# Antibody Fv design against a bacterial GIY-YIG domain protein

The target is a bacterial GIY-YIG domain-containing protein, and the sequence used here may be a single domain of it.

Target sequence: MYYFYILRCSDSSLYCGMTSNLEKRVGEHNSNSSKGAKYLRSKKPVVLVYSETFPDIKTAMNRELQIKRWTKDKKEALIKGDVELLKKL

Starting Fv: VH: EVQLVQSGAEVKKPGASVKVSCKASGYSITLWISHWVRQAPGQGLEWIGYIIADNGETTYRRKFQGRVTMTADTSTSTVYMELSSLRSEDTAVYYCARGLSNSPTTVTLDYWGQGTLVTVSS VL: DVQVTQSPSSLSASVGDRVTITCRSSQSLEDEILGDVLSWYLHKPGKAPQLLIFEASKRASGVPDRFSGSGSGTDFTLTISSLQPEDFATYYCQQGLPGSSTFGQGTKVEIK

This is the structural model for those sequences.
């Protein structure tokens, strides 16, 4: 299984990613190791606020590319589950 | 190994409350949404609502609003569902379940607890 | 709430049979952002329910390939291509729209 995910950073910004292991990946992003994303090093701690599950990597990658381009407001609507607001944005 | 282990069966009288526990192992309840579903005898499955254990936010199906309370204790990896003002029609097996993804926008349940029978009889 | 209705309510079948269960939604479940928000579960008495299919056609982890889902919008189908002894159970479809998810009434698959 593969996961698209959204993290909330310490500065309240949102980070989109994809992984095969959510628990491990969130741990890596919050650790002092070099395995976490370089962009997130100054923005720890990060909190998982959204995810979606896919049986294959290509579908997860396409989803990440799609949502990564969204505005912060659209991503926030998705995180809240406010589908009607999401459609208006 | 993902596992959800629920508290044991309960017998209650009408008007009482019941609190069912669900202990999660093999994953963090702060990373996954926890849901509750019930099945009354001879009936199908009925979704009750969910809790986001990380911040305590809940959403309940409208018919349970005002009678159900969901809570979480992240230090014990346990979620709870309390149903008050019990009636005979609340007799059911109650399940906790994990959302397939950490998404309140869809309800899909990939791992389920073994179920807790709650019997409400006078 | 969006309702889903299964057909048939029960059926009798033999090992090796092809089994088809339908699920009809009162509204379209197709969403450009979320996909078809329709899942299928297997449930045996005394056991936890098991997710089989999500997003109408995607098999959950560890689910055998004899299980397949199809359909979109309002009409969905679960197919078991060759029924096995462990497949005698009750099957539920579920619409997973936020805040209002509902299950079908169930389809009991019994040994003939």
């Amino acid at each position: 299984m593969y996961y698209f995910y959204i993290l909330r950073c310490s500065d309240s910004s949102l980070y989109c990613g994809m992984t095969s292991n959510l628990e491990k990946r969130v741990g890596e992003h919050n650790s002092n190791s070099s395995k976490g994303a370089k962009y997130l090093r100054s923005k720890k701690p990060v909190v998982l606020v959204y995810s979606e599950t896919f049986p294959d990597i290509k579908t997860a990658m396409n989803r990440e590319l799609q949502i990564k381009r969204w505005t912060k407001d659209k991503k926030e609507a998705l995180i809240k589950g406010d589908v009607e607001l999401l459609k208006k944005l | 190994e993902v596992q959800l282990v629920q508290s044991g069966a309960e017998v209650k009288k009408p008007g009482a409350s019941v609190k069912v526990s669900c202990k999660a192992s093999g994953y963090s309840i702060t990373l996954w949404i926890s849901h509750w579903v019930r099945q009354a005898p001879g009936q199908g499955l009925e979704w009750i609502g969910y809790i986001i254990a990380d911040n305590g936010e809940t959403t309940y199906r409208r018919k349970f609003q005002g009678r159900v309370t969901m809570t979480a204790d992240t230090s014990t990896s346990t979620v709870y569902m309390e149903l008050s003002s019990l009636r005979s029609e609340d007799t059911a097996v109650y399940y906790c379940a994990r959302g397939l993804s950490n998404s309140p926008t869809t309800v899909t349940l990939d791992y389920w607890g073994q179920g807790t029978l709650v019997t409400v009889s006078s | 709430d969006v309702q889903v209705t299964q057909s048939p309510s029960s059926l009798s079948a033999s090992v090796g049979d092809r089994v088809t269960i339908t699920c009809r939604s009162s509204q379209s479940l197709e969403d450009e952002i979320l996909g078809d928000v329709l899942s299928w579960y297997l449930h045996k008495p005394g056991k936890a329910p098991q997710l089989l299919i999500f997003e109408a056609s995607k098999r959950a982890s560890g689910v055998p390939d004899r299980f397949s889902g199809s359909g979109s919008g309002t009409d969905f189908t679960l197919t078991i291509s060759s029924l096995q002894p462990e497949d005698f159970a009750t099957y539920y479809c579920q619409q997973g729209l936020p805040g209002s998810s509902t299950f079908g009434q169930g389809t009991k698959v019994e040994i003939k």

The site centres on the target strand from V47 to F54, together with M1, Y3 and the loop residue P55. Around them lie helix and loop residues, including L22, E23, R63, W70 and much of the stretch from L78 to K87. Numbering is sequential along each chain and follows no antibody scheme.

All structures and binding outcomes here are computed predictions, and none comes from an assay. Each candidate is compared with the baseline, the best design up to that point.

## The central strand and its flanks

The way I see it, heavy-chain N102L is a large gain for predicted binding. In CDR-H3, the asparagine rests against target L48 while its backbone hydrogen-bonds to target S51. Leucine preserves that arrangement and extends the packing to target V49 and Y50, so a nonpolar side chain probably suits this largely hydrophobic stretch better.

Other contacts shift too. Heavy-chain S101 moves its hydrogen bonding from the backbone of target S51 to target T53, heavy-chain T105 trades target L78 for V83, and light-chain I33 leaves target W70. N102L enters the baseline.

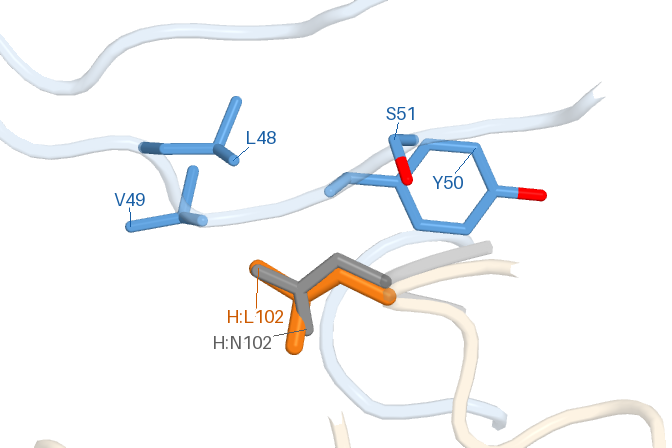
Heavy-chain N102L, with the old side chain in gray, the new one in orange, and target L48, V49, Y50 and S51 in blue. The close-ups each come from a single predicted structure, whose polar contacts are dashed; the text counts only contacts that most of the models share.

The light-chain F54V candidate is built from the baseline, and it is predicted to be much the weaker binder. This framework phenylalanine lies against target M1. With valine, the Fv cannot be placed reliably on the target, so there are no new contacts to interpret. A short, branched side chain may fail to fill the space the ring occupies. Phenylalanine stays.

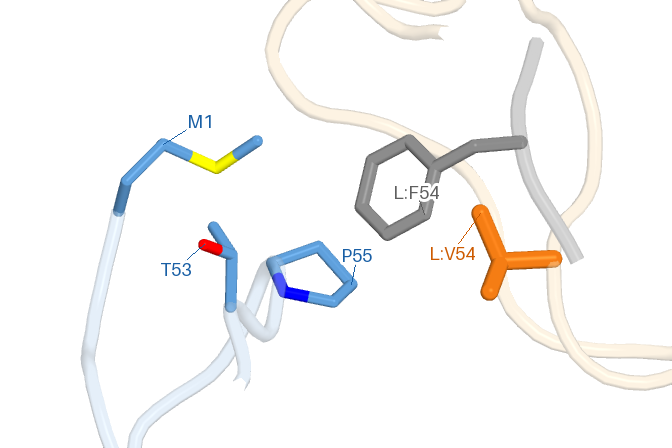
Light-chain F54V with target M1, T53 and P55.

Heavy-chain S28T behaves as an improved binder in the prediction. Serine and threonine at this CDR-H1 position make the same hydrogen bond from their backbone to target E23, so the contacts do not explain the gain. Threonine's branching may help to order the loop. S28T joins N102L in the baseline.

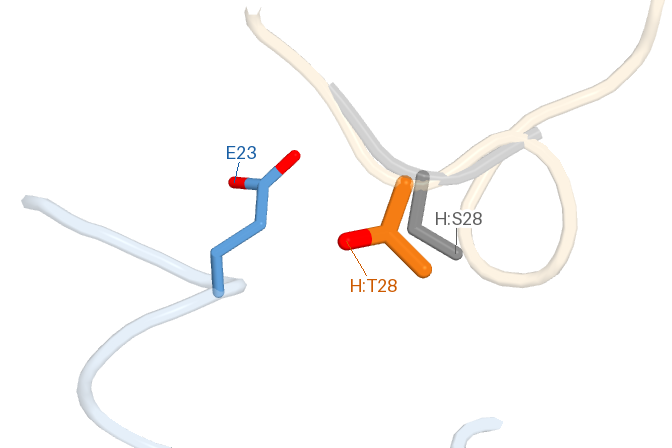
Heavy-chain S28T beside target E23.

Should heavy-chain Y27N be adopted, the target is expected to be held far more weakly. Either residue only grazes target E23, but with asparagine, heavy-chain W32 loses its packing against target Y3 and L22. The aromatic ring probably supports CDR-H1 and thereby positions the tryptophan. The mutation is dropped.

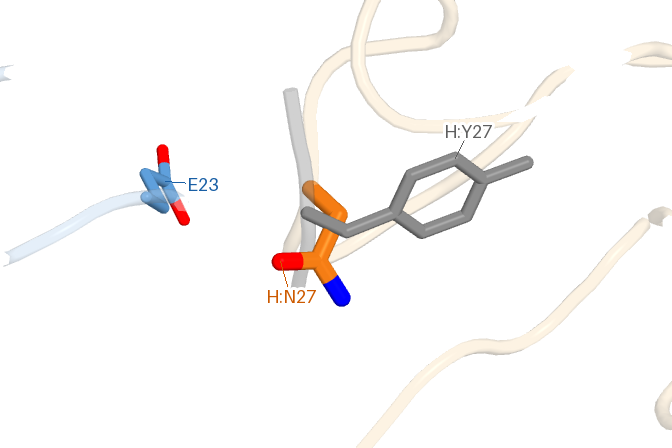
Heavy-chain Y27N beside target E23.

## CDR-H3 and CDR-H1

The modelled interaction between the target and the heavy-chain P104W candidate suffers badly. Proline touches target G81, whereas tryptophan also reaches I79 and K80 and hydrogen-bonds to the I79 backbone. However, heavy-chain S101 abandons target T53 for the S51 backbone, and heavy-chain T105 loses target V83. Replacing a rigid proline with a bulky ring seems to disturb the loop more than the added contacts can repay. Proline is kept.

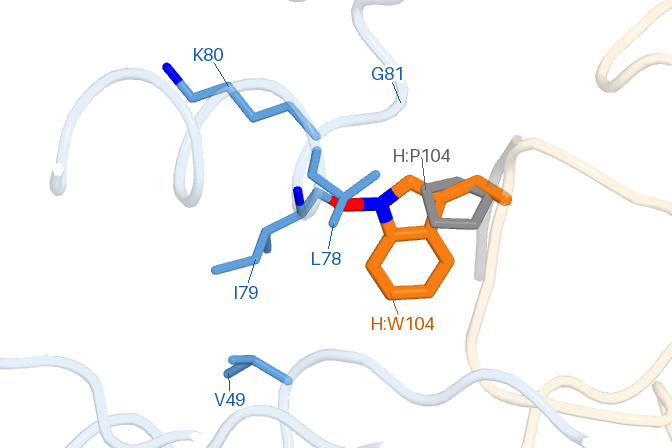
Heavy-chain P104W with target V49, L78, I79, K80 and G81.

As I read the prediction, heavy-chain S101K is a large loss for binding. Serine sits against target E52 and hydrogen-bonds to the backbone and side chain of target T53. Lysine keeps only the E52 contact, forming no salt bridge despite the opposite charges, and heavy-chain T105 again loses target V83. The small hydroxyl appears to be worth more than a charge here, and serine stays.

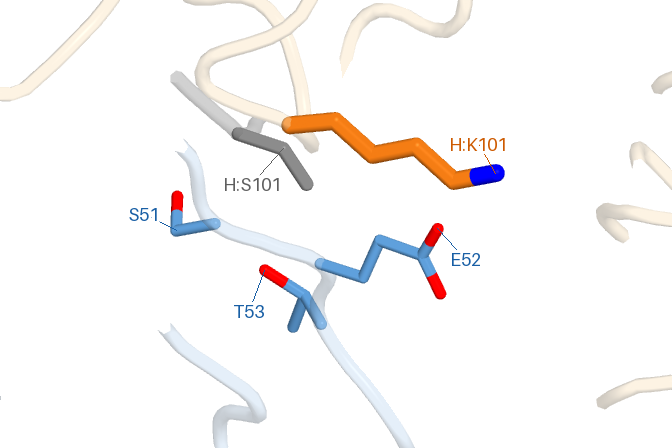
Heavy-chain S101K with target S51, E52 and T53.

Built from the baseline, the heavy-chain T28Q candidate is computed to be neither clearly stronger nor weaker. Glutamine retains the hydrogen bond from its backbone to target E23 and adds packing against that residue. A main-chain bond can survive a change of side chain, which may explain the tolerance. The extra contact brings no evident benefit, so threonine remains.

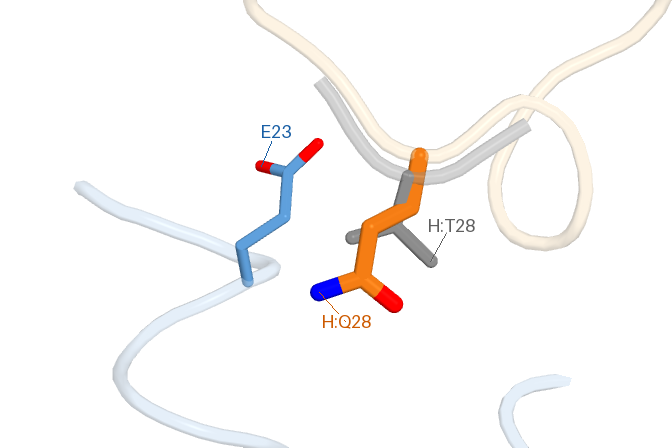
Heavy-chain T28Q beside target E23.

Heavy-chain L100M behaves as a compromised binder when modelled. Like leucine, methionine lies against target T53 and hydrogen-bonds to it through its own backbone, so the contacts leave the loss unexplained. The more flexible methionine may cost more to hold in place. The baseline is unchanged.

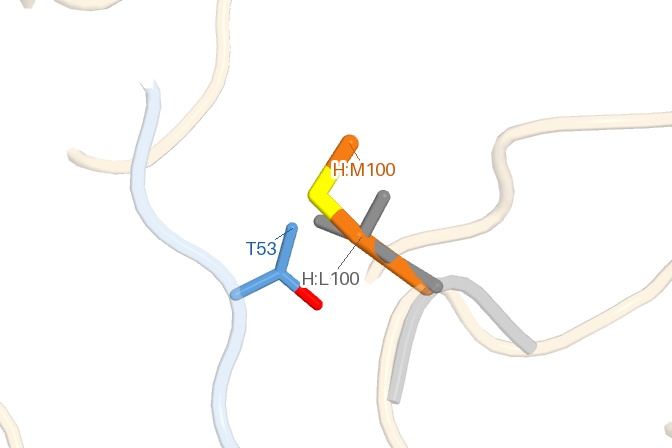
Heavy-chain L100M beside target T53.

Should heavy-chain S101H be adopted, the predicted hold on the target will be far weaker. Histidine packs against target E52 and T53 and still bonds to the T53 backbone, while heavy-chain L102 gains contact with target S51. What disappears is the hydrogen bond to the T53 side chain. Lysine loses it too, which suggests that this bond, or the small size that permits it, is what matters. Serine is retained.

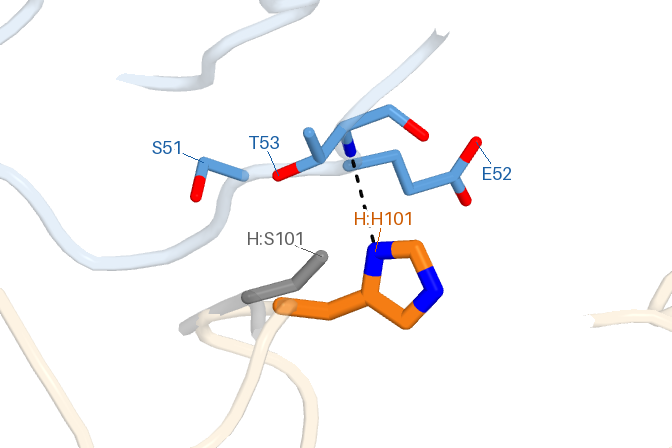
Heavy-chain S101H with target S51, E52 and T53.

## The light-chain loops and the contact at target T53

The predicted interaction between the target and the light-chain K58L candidate is essentially unaffected. Lysine and leucine at this CDR-L2 position each lean on target P55. The contact probably relies on the aliphatic carbons they share, with little role for the charge. Lysine stays in the baseline.

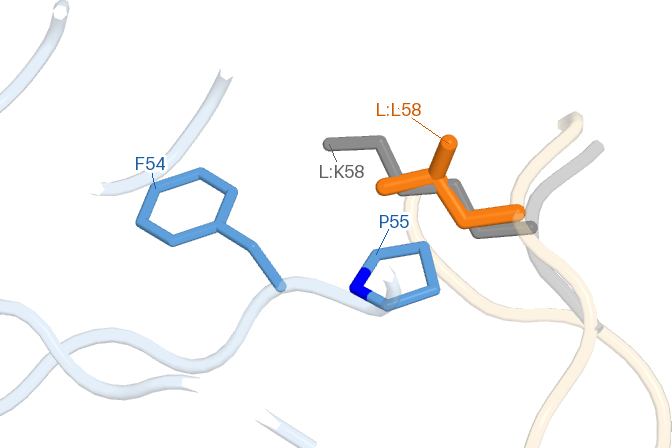
Light-chain K58L with target F54 and P55.

To my eye, light-chain D31Y is a loss for computed binding. The CDR-L1 aspartate forms a salt bridge with target K87, which tyrosine replaces with packing against target V83 and K87. A neutral ring apparently cannot make up for the charge pair, and the mutation is set aside.

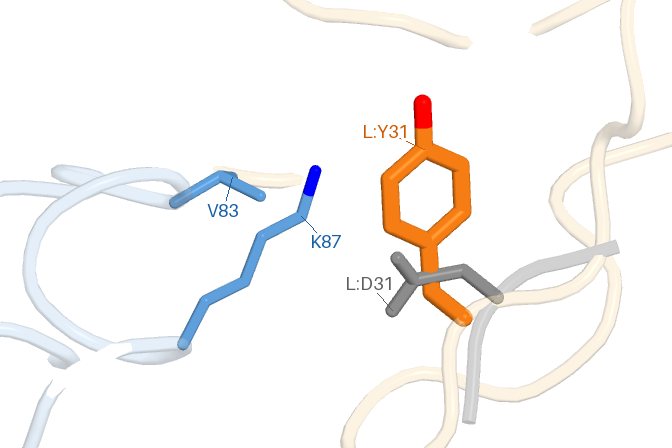
Light-chain D31Y with target V83 and K87.

The heavy-chain L100E candidate, made from the same baseline, is predicted to be by far the weaker binder. Leucine provides packing and a main-chain hydrogen bond at target T53, but glutamate yields no dependable model of the complex. One possible cause is the cost of partly burying a charge where a nonpolar group sits. Leucine is kept.

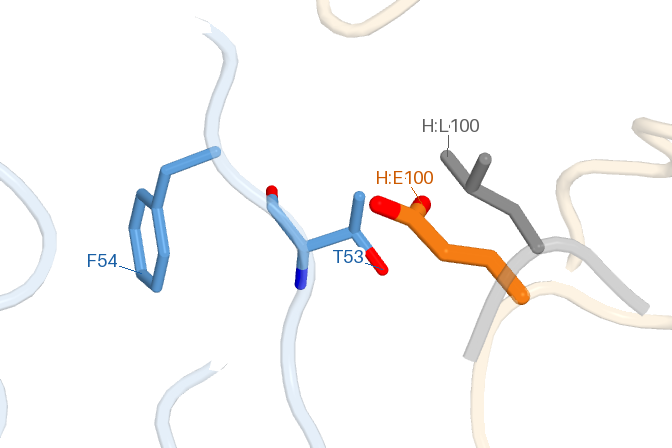
Heavy-chain L100E laid onto the baseline's pose, with target T53 and F54.

Light-chain I33L behaves in the prediction as a binder about equivalent to the baseline. Either isomer at this CDR-L1 position hydrogen-bonds through its backbone to target R63 and contacts target L86. Leucine also reaches target W70, to no clear advantage. Their similar size and hydrophobicity probably make them interchangeable, and isoleucine remains.

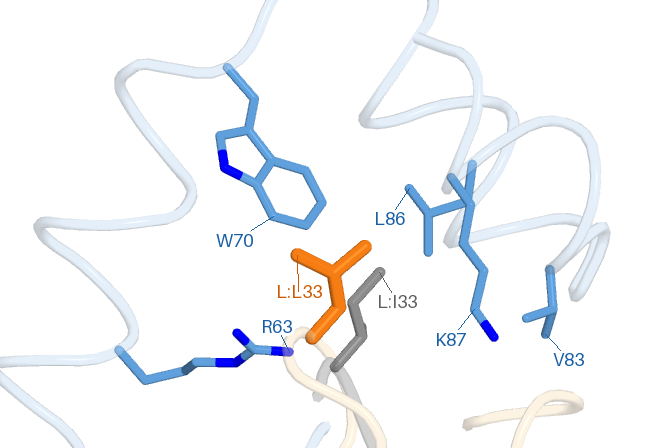
Light-chain I33L with target R63, W70, V83, L86 and K87.

Should heavy-chain L100H be adopted, the target is expected to be held more weakly. Histidine reproduces leucine's contacts with target T53, but the adjacent heavy-chain S101 loses its hydrogen bonds to that residue. This may contribute, although methionine does worse than leucine without any such loss. Taken together, the replacements suggest a preference for leucine's branched, nonpolar shape, and the baseline stands.

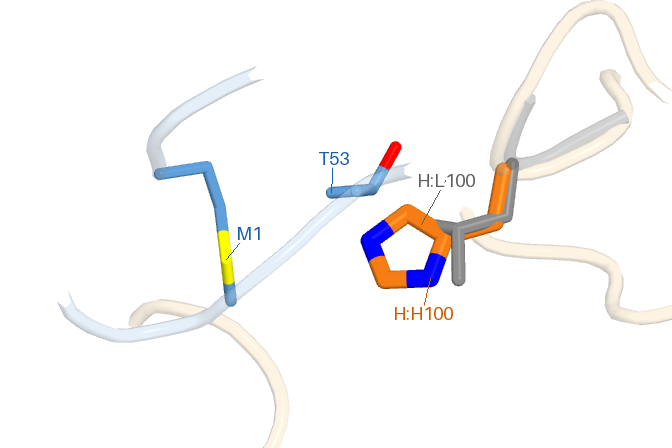
Heavy-chain L100H with target M1 and T53.

## CDR-H1 and CDR-H2

The computed interaction between the target and the heavy-chain Y27F candidate is about the same. Phenylalanine, like tyrosine, only brushes target E23, and the heavy-chain W32 packing lost with asparagine survives. This points to the ring as the useful feature and the hydroxyl as dispensable. Tyrosine stays.

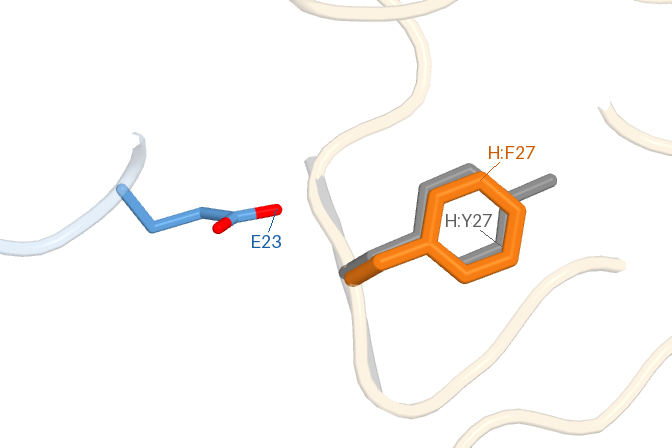
Heavy-chain Y27F beside target E23.

The way I see it, heavy-chain D54Q is a gain for predicted binding. The CDR-H2 aspartate scarcely reaches target V47, whereas glutamine packs against it. A longer, uncharged side chain plausibly suits this hydrophobic residue better, though the effects of length and charge cannot be separated here. D54Q is carried forward.

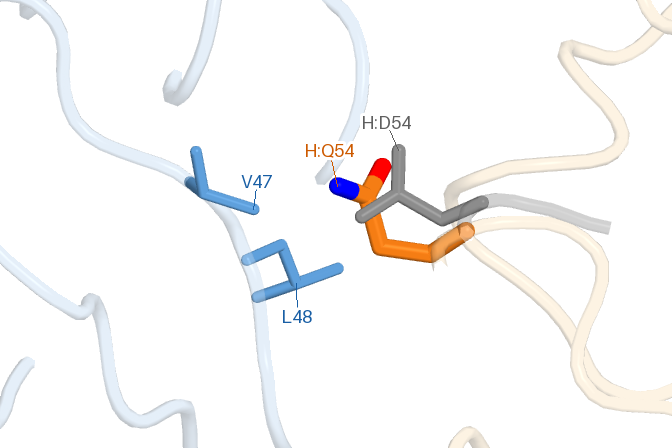
Heavy-chain D54Q with target V47 and L48.

## The whole interface

The best design overall combines heavy-chain S28T, D54Q and N102L with the original light chain. It is predicted to bind far better than the starting Fv, and its interface is modelled with confidence.

Final Fv: VH: EVQLVQSGAEVKKPGASVKVSCKASGYTITLWISHWVRQAPGQGLEWIGYIIAQNGETTYRRKFQGRVTMTADTSTSTVYMELSSLRSEDTAVYYCARGLSLSPTTVTLDYWGQGTLVTVSS VL: DVQVTQSPSSLSASVGDRVTITCRSSQSLEDEILGDVLSWYLHKPGKAPQLLIFEASKRASGVPDRFSGSGSGTDFTLTISSLQPEDFATYYCQQGLPGSSTFGQGTKVEIK

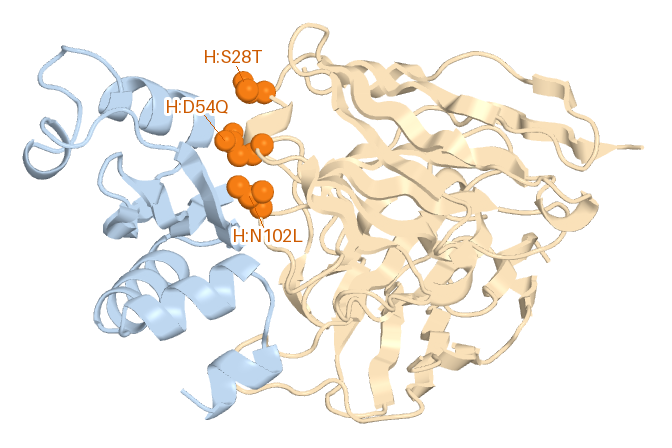
The final complex, with the target in pale blue, the binder in pale orange and the side chains that differ from the start as orange spheres.

The predictions favor a binder whose CDR-H3 runs along the target strand from L48 to T53. On the heavy chain, that means leucine at 100 against target T53, a small hydrogen-bonding serine at 101, leucine at 102 across target L48 to Y50, and proline at 104. Around this core, they favor an aromatic ring at heavy-chain 27, probably to keep heavy-chain W32 on target Y3 and L22. They also favor threonine or glutamine at heavy-chain 28, and glutamine at heavy-chain 54 to reach target V47.

On the light chain, the predictions favor F54 against target M1 and the acidic D31 opposite target K87, while positions 33 and 58 tolerate leucine. The changes to avoid are bulky residues at heavy-chain 101 or 104, a negative charge at heavy-chain 100, and loss of the ring at heavy-chain 27 or light-chain 54. Extra packing is not favored when it displaces the hydrogen bonding to target T53 or the salt bridge to target K87.